# Designing a nanobody against Cmr5

The target is Cmr5, a CRISPR type III-B/RAMP module-associated protein from Cyanophyceae: MPWQAYALDEKARKLVKDALNGDKNIREPSKQAFKEAYKMRATVAYGLERFWGEAKRHEDSPALAKYWKATWDVLVETLEKAEVKLPKHNNVAAMADELWKLPREDQQIALAVLTQLCDCMVWWTQRYKNDAK

The starting binder is a nanobody: QVQLQESGGGLVQPGGSLRLSCAASGSISGILMMGWYRQTPGNQRELVATINPDGFAMYADSLKGRFTISRENAENTVYLQMNSLKPEDTAIYYCKYLELLEDGDAKEYWGQGTQVTVSS

Computed backbone of the complex, before any changes:
Amino acid sequence: MPWQAYALDEKARKLVKDALNGDKNIREPSKQAFKEAYKMRATVAYGLERFWGEAKRHEDSPALAKYWKATWDVLVETLEKAEVKLPKHNNVAAMADELWKLPREDQQIALAVLTQLCDCMVWWTQRYKNDAK
Amino acid sequence: QVQLQESGGGLVQPGGSLRLSCAASGSISGILMMGWYRQTPGNQRELVATINPDGFAMYADSLKGRFTISRENAENTVYLQMNSLKPEDTAIYYCKYLELLEDGDAKEYWGQGTQVTVSS
Repeated sequence: MPWQAYALDEKARKLVKDALNGDKNIREPSKQAFKEAYKMRATVAYGLERFWGEAKRHEDSPALAKYWKATWDVLVETLEKAEVKLPKHNNVAAMADELWKLPREDQQIALAVLTQLCDCMVWWTQRYKNDAK
Repeated sequence: QVQLQESGGGLVQPGGSLRLSCAASGSISGILMMGWYRQTPGNQRELVATINPDGFAMYADSLKGRFTISRENAENTVYLQMNSLKPEDTAIYYCKYLELLEDGDAKEYWGQGTQVTVSS
């Protein structure tokens, strides 16, 4: 069961905390990271391919692109424990094709896990925003 | 103009229960999250529970098992069922709606708060 709320809650906490502190090699305002968690949660409604591709849409902001990719990587890791294997591609069209070929049940599981992960990330974003004051 | 109004607070004995509700007097498009916060004098508001439009709920660890958040989709109303209340639950409880804007910012809507007092 890849969706145990305990495990996703802790992974989301780390994702948000890392994003708010920035990468040691990249400087970026922590307030922009707050907005990104909200966008991630909204983006789930448009499917796996759209979510995966958002890192490329942030090419001018390496820290934001890294945040989206790190979130996707947590999804991949979580789903492997549930024996759901997501494709790996660098090409957008190829990745879209491979995601579409996934069994419907696997697509539904992946979206459910991603949704919960992002909901936890919104929770921690709100928690840390409140504590920063 | 959207306004949130909490109700259902009051005085209750330890071990008792209360049900808070929060109704929106308007429409909010793009609701990302609805939630409850609480605050004691001199302290920051603390996040208690959230629920999203799809019904996924999360809670602060210290409240696990005693509080339940729920919503009524058709009426933009969110509820907090509080059971097994303890004196440390005494606080002003605020509801919050979080609206996602097109540019990725979020707009916060806060209620005026409702007092919950747990005392013998």

The site is mostly helical. Target K35, Y38 and R41 lie on one stretch of chain, and Q116, D119, W123, Q126, K129 and N130 on another. The binder meets them with its three variable loops (CDR1 to CDR3) and part of its framework. Numbering is sequential along each chain, with no antibody scheme.

All structures and binding changes here come from computation, and none has been observed experimentally. Each mutant is made from the best design so far, called the working design.

## The loops along target K35, Y38 and R41

What do L98V and D105K do in CDR3? Predicted binding is weaker. Binder L98 originally rests against target Y38, and D105 forms a salt bridge with target K35. Valine has less reach, and lysine could repel K35, but the mutant has no reliable modelled pose to confirm either explanation.

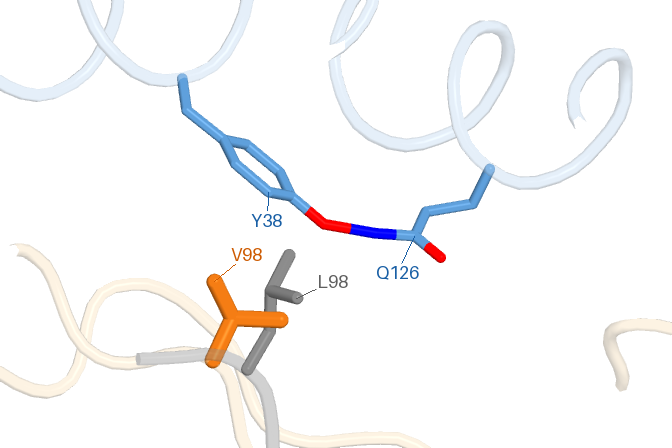
L98V is shown with the old side chain in gray, the new one in orange, and target Y38 and Q126 in blue. Dashes in these pictures mark polar contacts in a single prediction; only those that persist from model to model count as bonds in the text.

How does D54E in CDR2 fare with E108P in CDR3? Predicted affinity decreases sharply, and the binder cannot be placed with confidence. Both original residues form salt bridges, D54 with target R41 and E108 with target K129. Glutamate keeps the first charge, whereas proline removes the second and restricts the backbone, making it the likelier cause.

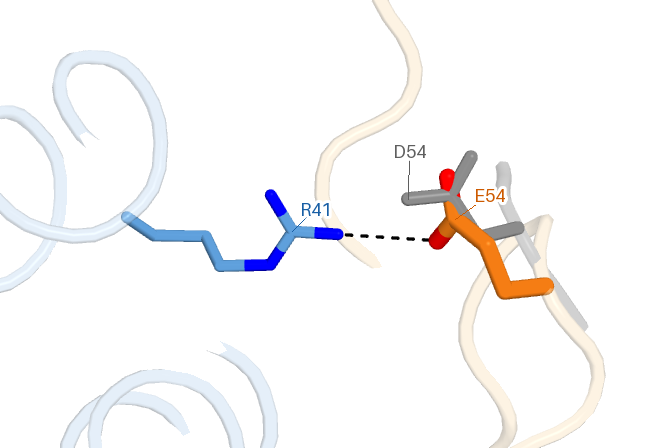
D54E is shown beside target R41.

What if L98V is paired with D105E? Predicted binding is much weaker, with no dependable pose. Keeping a negative charge for target K35 is not enough in this pair. The longer acid may fit poorly, or valine may cover too little of target Y38.

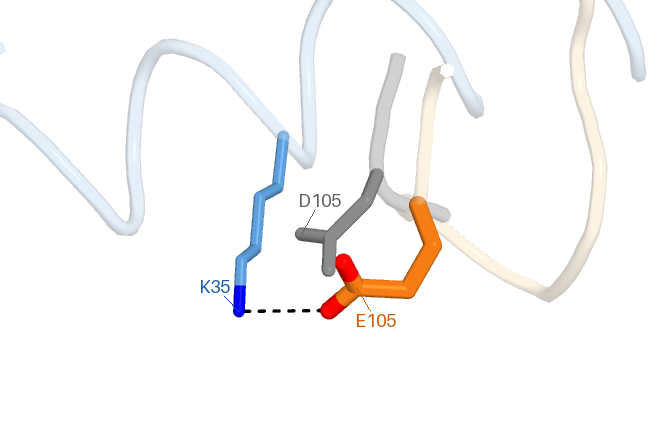
D105E appears with target K35.

And L98V with Y59V in CDR2? The predicted effect is strongly negative, and the pose is again uncertain. Binder Y59 only grazes target W123, so suspicion falls on the shortened side chain facing target Y38, although L98V is never tested alone.

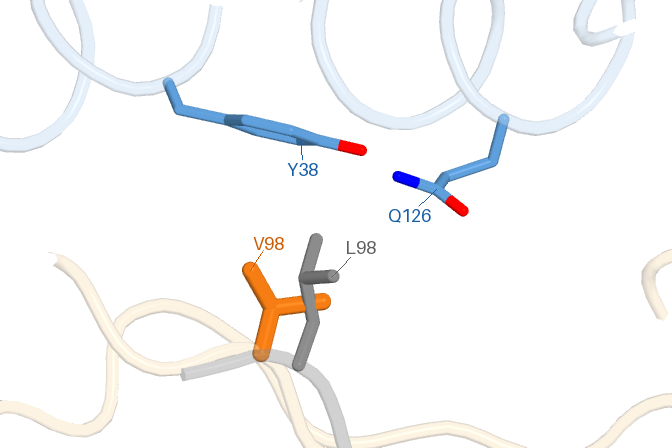
L98V is drawn next to target Y38 and Q126.

What happens when CDR3 takes L98D and A106D? The pair is predicted to be very harmful. Both original side chains lie against target Y38. No trustworthy pose emerges, but burying two carboxylates beside an aromatic ring would probably cost them water without supplying a countercharge.

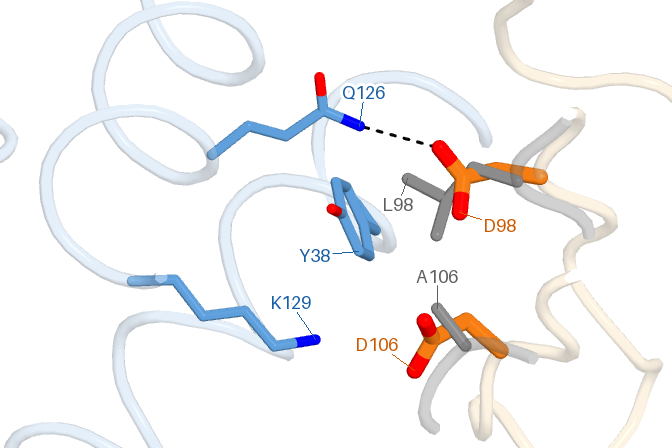
A106D and L98D are shown with target Y38, Q126 and K129.

What comes of L32I in CDR1 together with Y59K? Predicted affinity decreases, so the starting sequence remains the working design. Binder L32 nestles against target Y38 and R41, a fit that isoleucine's earlier branching could disturb. With no reliable pose, its effect cannot be separated from that of the new lysine.

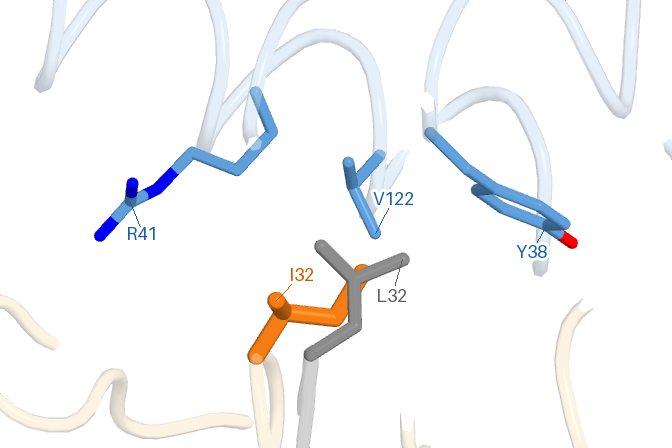
L32I appears among target Y38, R41 and V122.

## CDR2 around target D119, and binder position 104

What does N52S do alone? Predicted binding is stronger, and this mutant becomes the working design. Serine keeps asparagine's hydrogen bond to target D119 and also packs against that residue. The smaller side chain may let CDR2 settle closer, even though binder D54 now lies near the like charge of D119.

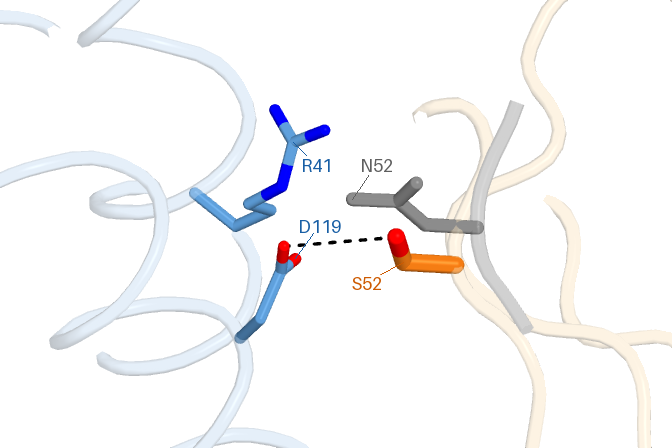
N52S is shown with target R41 and D119.

How about D54L with G104A in CDR3? The predicted effect is negative. Leucine removes the charge conflict with target D119 but gives up the salt bridge to target R41, merely brushing R41 and T115. Alanine adds packing against target K39. The lost bridge plausibly outweighs these gains.

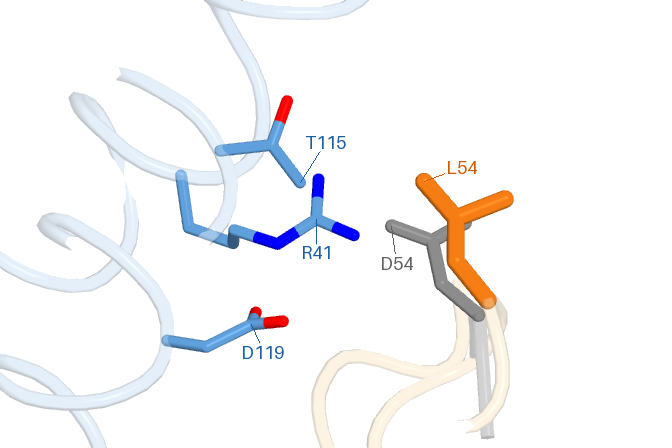
D54L is drawn with target R41, T115 and D119.

What follows from Y59P and G104N? Predicted affinity is about the same, and neither is kept. Proline loses tyrosine's faint contact with target W123, while asparagine leans on target K39. Elsewhere, binder D105 loses its bridge to target K35 and binder D61 approaches the like-charged target D9, so gains and losses may cancel.

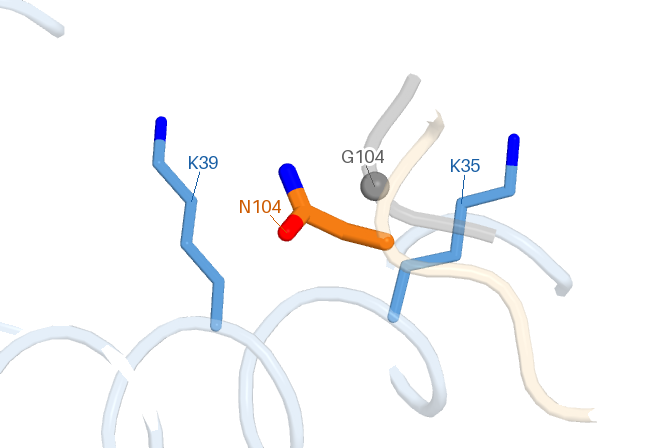
G104N appears beside target K35 and K39.

What do T50S and D54E do together in CDR2? Predicted affinity increases, and both are carried forward. Serine still lies against target W123, and glutamate still bridges to target R41 while remaining near D119. Binder M33 gains packing with target V122, and binder L98 with target Q126, as some framework packing disappears. The interface may be settling differently, though neither mutation can take sole credit.

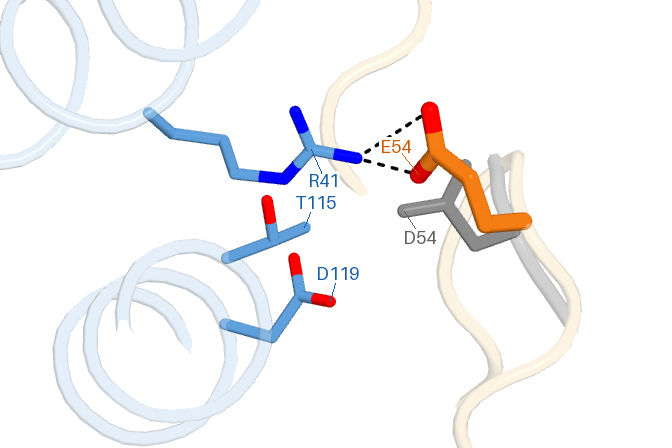
D54E is shown with target R41, T115 and D119.

## The loops around target Y38, V122 and Q116

What is the effect of I31V in CDR1 with L100I in CDR3? They are predicted to be helpful, and both join the working design. Whereas L100 only skims target Y38 and A42, isoleucine packs against target Y38, R41 and V122. V31 reaches target R41, where I31 has no steady contact, and binder E102 gains a hydrogen bond to target Y46. In exchange, binder L32 leaves Y38 and R41.

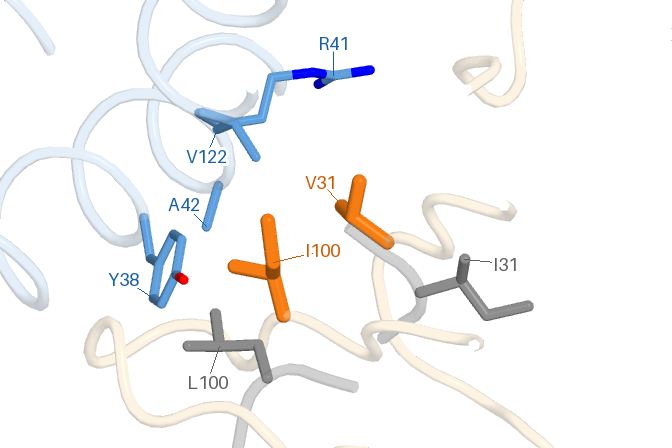
L100I and I31V are drawn with target Y38, R41, A42 and V122.

How does the design respond to F56Y in CDR2 plus G104T? Predicted binding is weaker. F56 contacts target A5, Q116, D119 and C120, whereas tyrosine lies against A112, T115 and Q116, perhaps to accommodate its hydroxyl. Threonine meets target K35 and E36. Binder R45 also loses its backbone hydrogen bond to target N130, suggesting that the disturbance spreads to the framework.

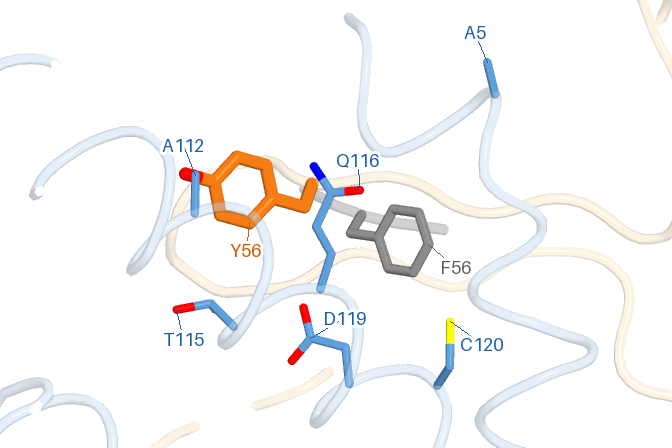
F56Y appears with target A5, A112, T115, Q116, D119 and C120.

What if I100L restores the original leucine? Predicted affinity decreases, so isoleucine stays. Leucine again makes only glancing contact with target Y38 and A42. Binder L32 regains its packing, but binder V31 and E102 lose target R41 and Y46, respectively. This single mutation isolates position 100: the two residues are isomers, so their shape appears to decide how the neighbouring loops sit.

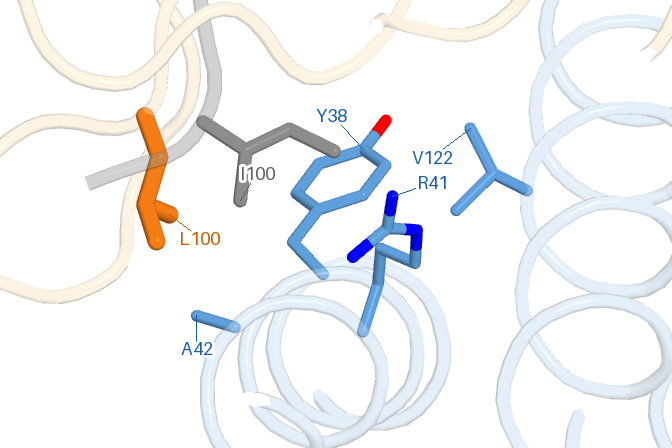
I100L is shown among target Y38, R41, A42 and V122.

## CDR3 and CDR2 near target K129, W123 and Y46

What do G104Q and E108F bring? Predicted binding is far weaker, and no convincing pose is found. G104 lightly touches target K35, Y38 and K39, where glutamine may be crowded. Phenylalanine cannot replace the salt bridge from E108 to target K129. Both mutants lacking that acid fare very poorly, although each carries a second mutation.

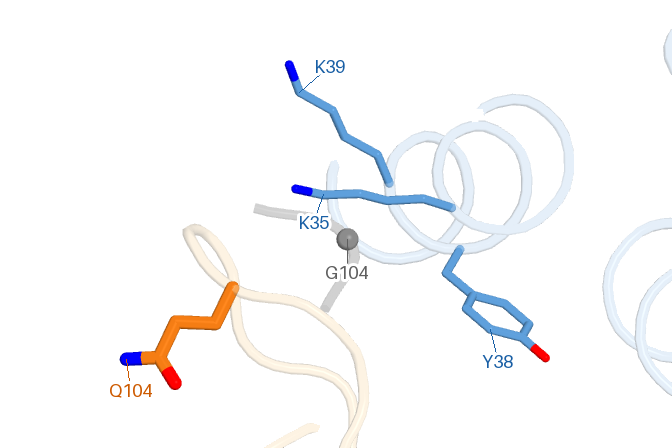
G104Q is laid onto the earlier design's pose, with target K35, Y38 and K39.

What about K96S and L98F in CDR3? They are predicted to be harmless but offer no clear gain, and are not kept. Serine drops lysine's marginal contact with target Q126, while phenylalanine covers target Y38 and Q126 as leucine does. Set beside the valine and aspartate mutants, this suggests that position 98 needs a sufficiently large hydrophobic side chain.

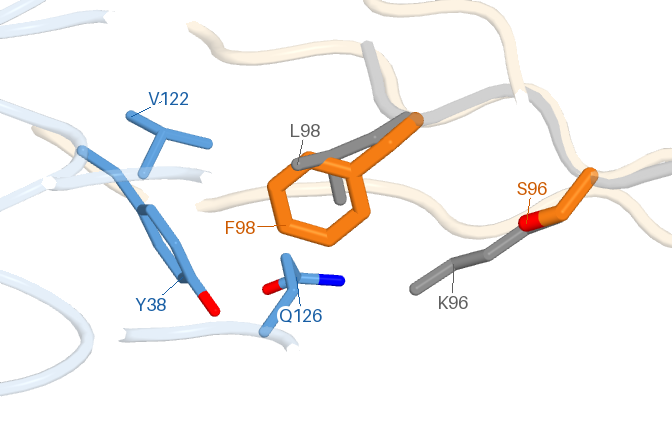
L98F and K96S appear with target Y38, V122 and Q126.

How do S50R and G104D turn out? The predicted effect is strongly negative. Arginine keeps serine's contact with target W123 and adds a salt bridge to target D9, while aspartate meets target K39. However, the binder shifts, and its V31, Q44 and R45 lose their contacts with target R41, K133 and N130. Making room for arginine may cost more than the new bridge returns.

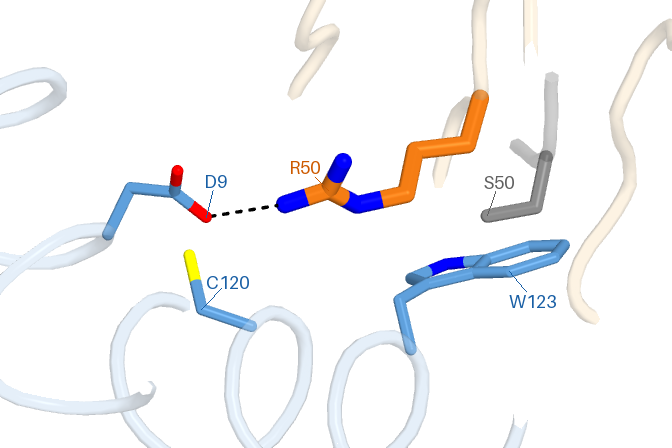
S50R is drawn with target D9, C120 and W123.

What does E102W do in CDR3? Predicted binding is essentially unchanged, and glutamate stays. Tryptophan gives up the hydrogen bond to target Y46 but packs against target A45 and Y46, apparently an even trade of polar bonding for nonpolar surface.

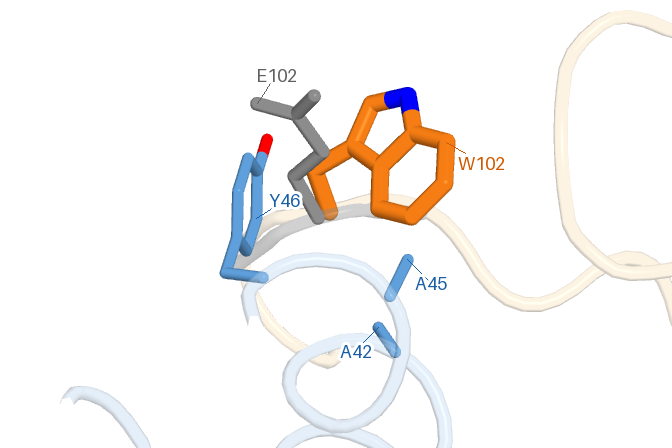
E102W is shown beside target A42, A45 and Y46.

What happens with S50D and Y59V? Predicted affinity increases, and both are kept. Aspartate preserves the packing on target W123 and adds a hydrogen bond to target Q126, whose amide suits a carboxylate partner. Valine, like tyrosine, hardly reaches W123. Binder Y37 and L47 regain packing with target N130 and R127, although binder Q44 loses target K133. The new hydrogen bond is a plausible contributor, but neither mutation is isolated.

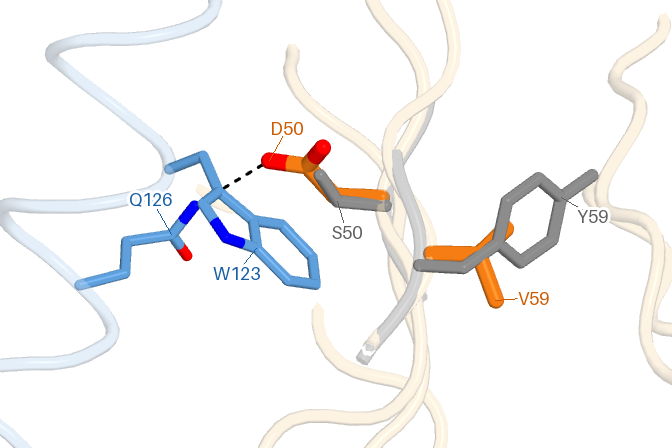
S50D and Y59V appear with target W123 and Q126.

## The whole interface

The best design carries I31V, T50D, N52S, D54E, Y59V and L100I, and its predicted binding is far stronger than that of the starting nanobody: QVQLQESGGGLVQPGGSLRLSCAASGSISGVLMMGWYRQTPGNQRELVADISPEGFAMVADSLKGRFTISRENAENTVYLQMNSLKPEDTAIYYCKYLEILEDGDAKEYWGQGTQVTVSS

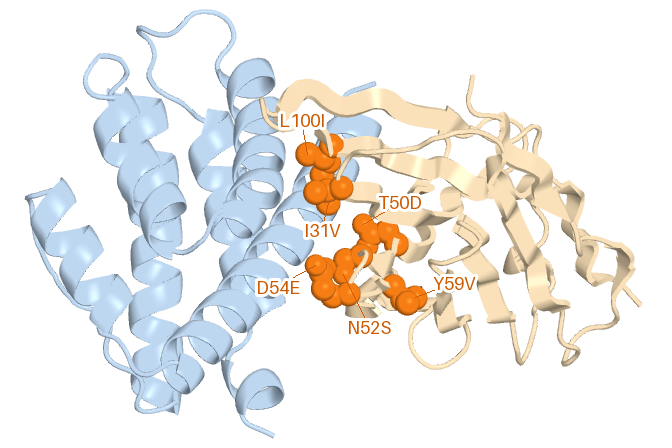
The final complex shows the target in pale blue and the binder in pale orange, with side chains that differ from the start as orange spheres.

What does Cmr5 want from a binder? The predictions favor hydrophobic cover for target Y38, R41 and V122, supplied by isoleucine at binder position 100, with leucine or possibly phenylalanine at 98 and alanine at 106 also meeting Y38. In CDR2 they favor compact polar residues, with S52 bonding to target D119 and D50 to target Q126, while binder F56 and M58 pack around target C120. Acids at binder positions 54, 105 and 108 pair with target R41, K35 and K129, and the backbone of binder R45 holds target N130. Binder position 102 accepts either glutamate or tryptophan.

The predictions argue against removing those three acids, shortening binder L98, placing negative charge against target Y38, returning to leucine at 100, or using arginine at 50 or tyrosine at 56. Most of these warnings come from paired mutations, so the clearest single-residue preferences are serine at 52 and isoleucine at 100.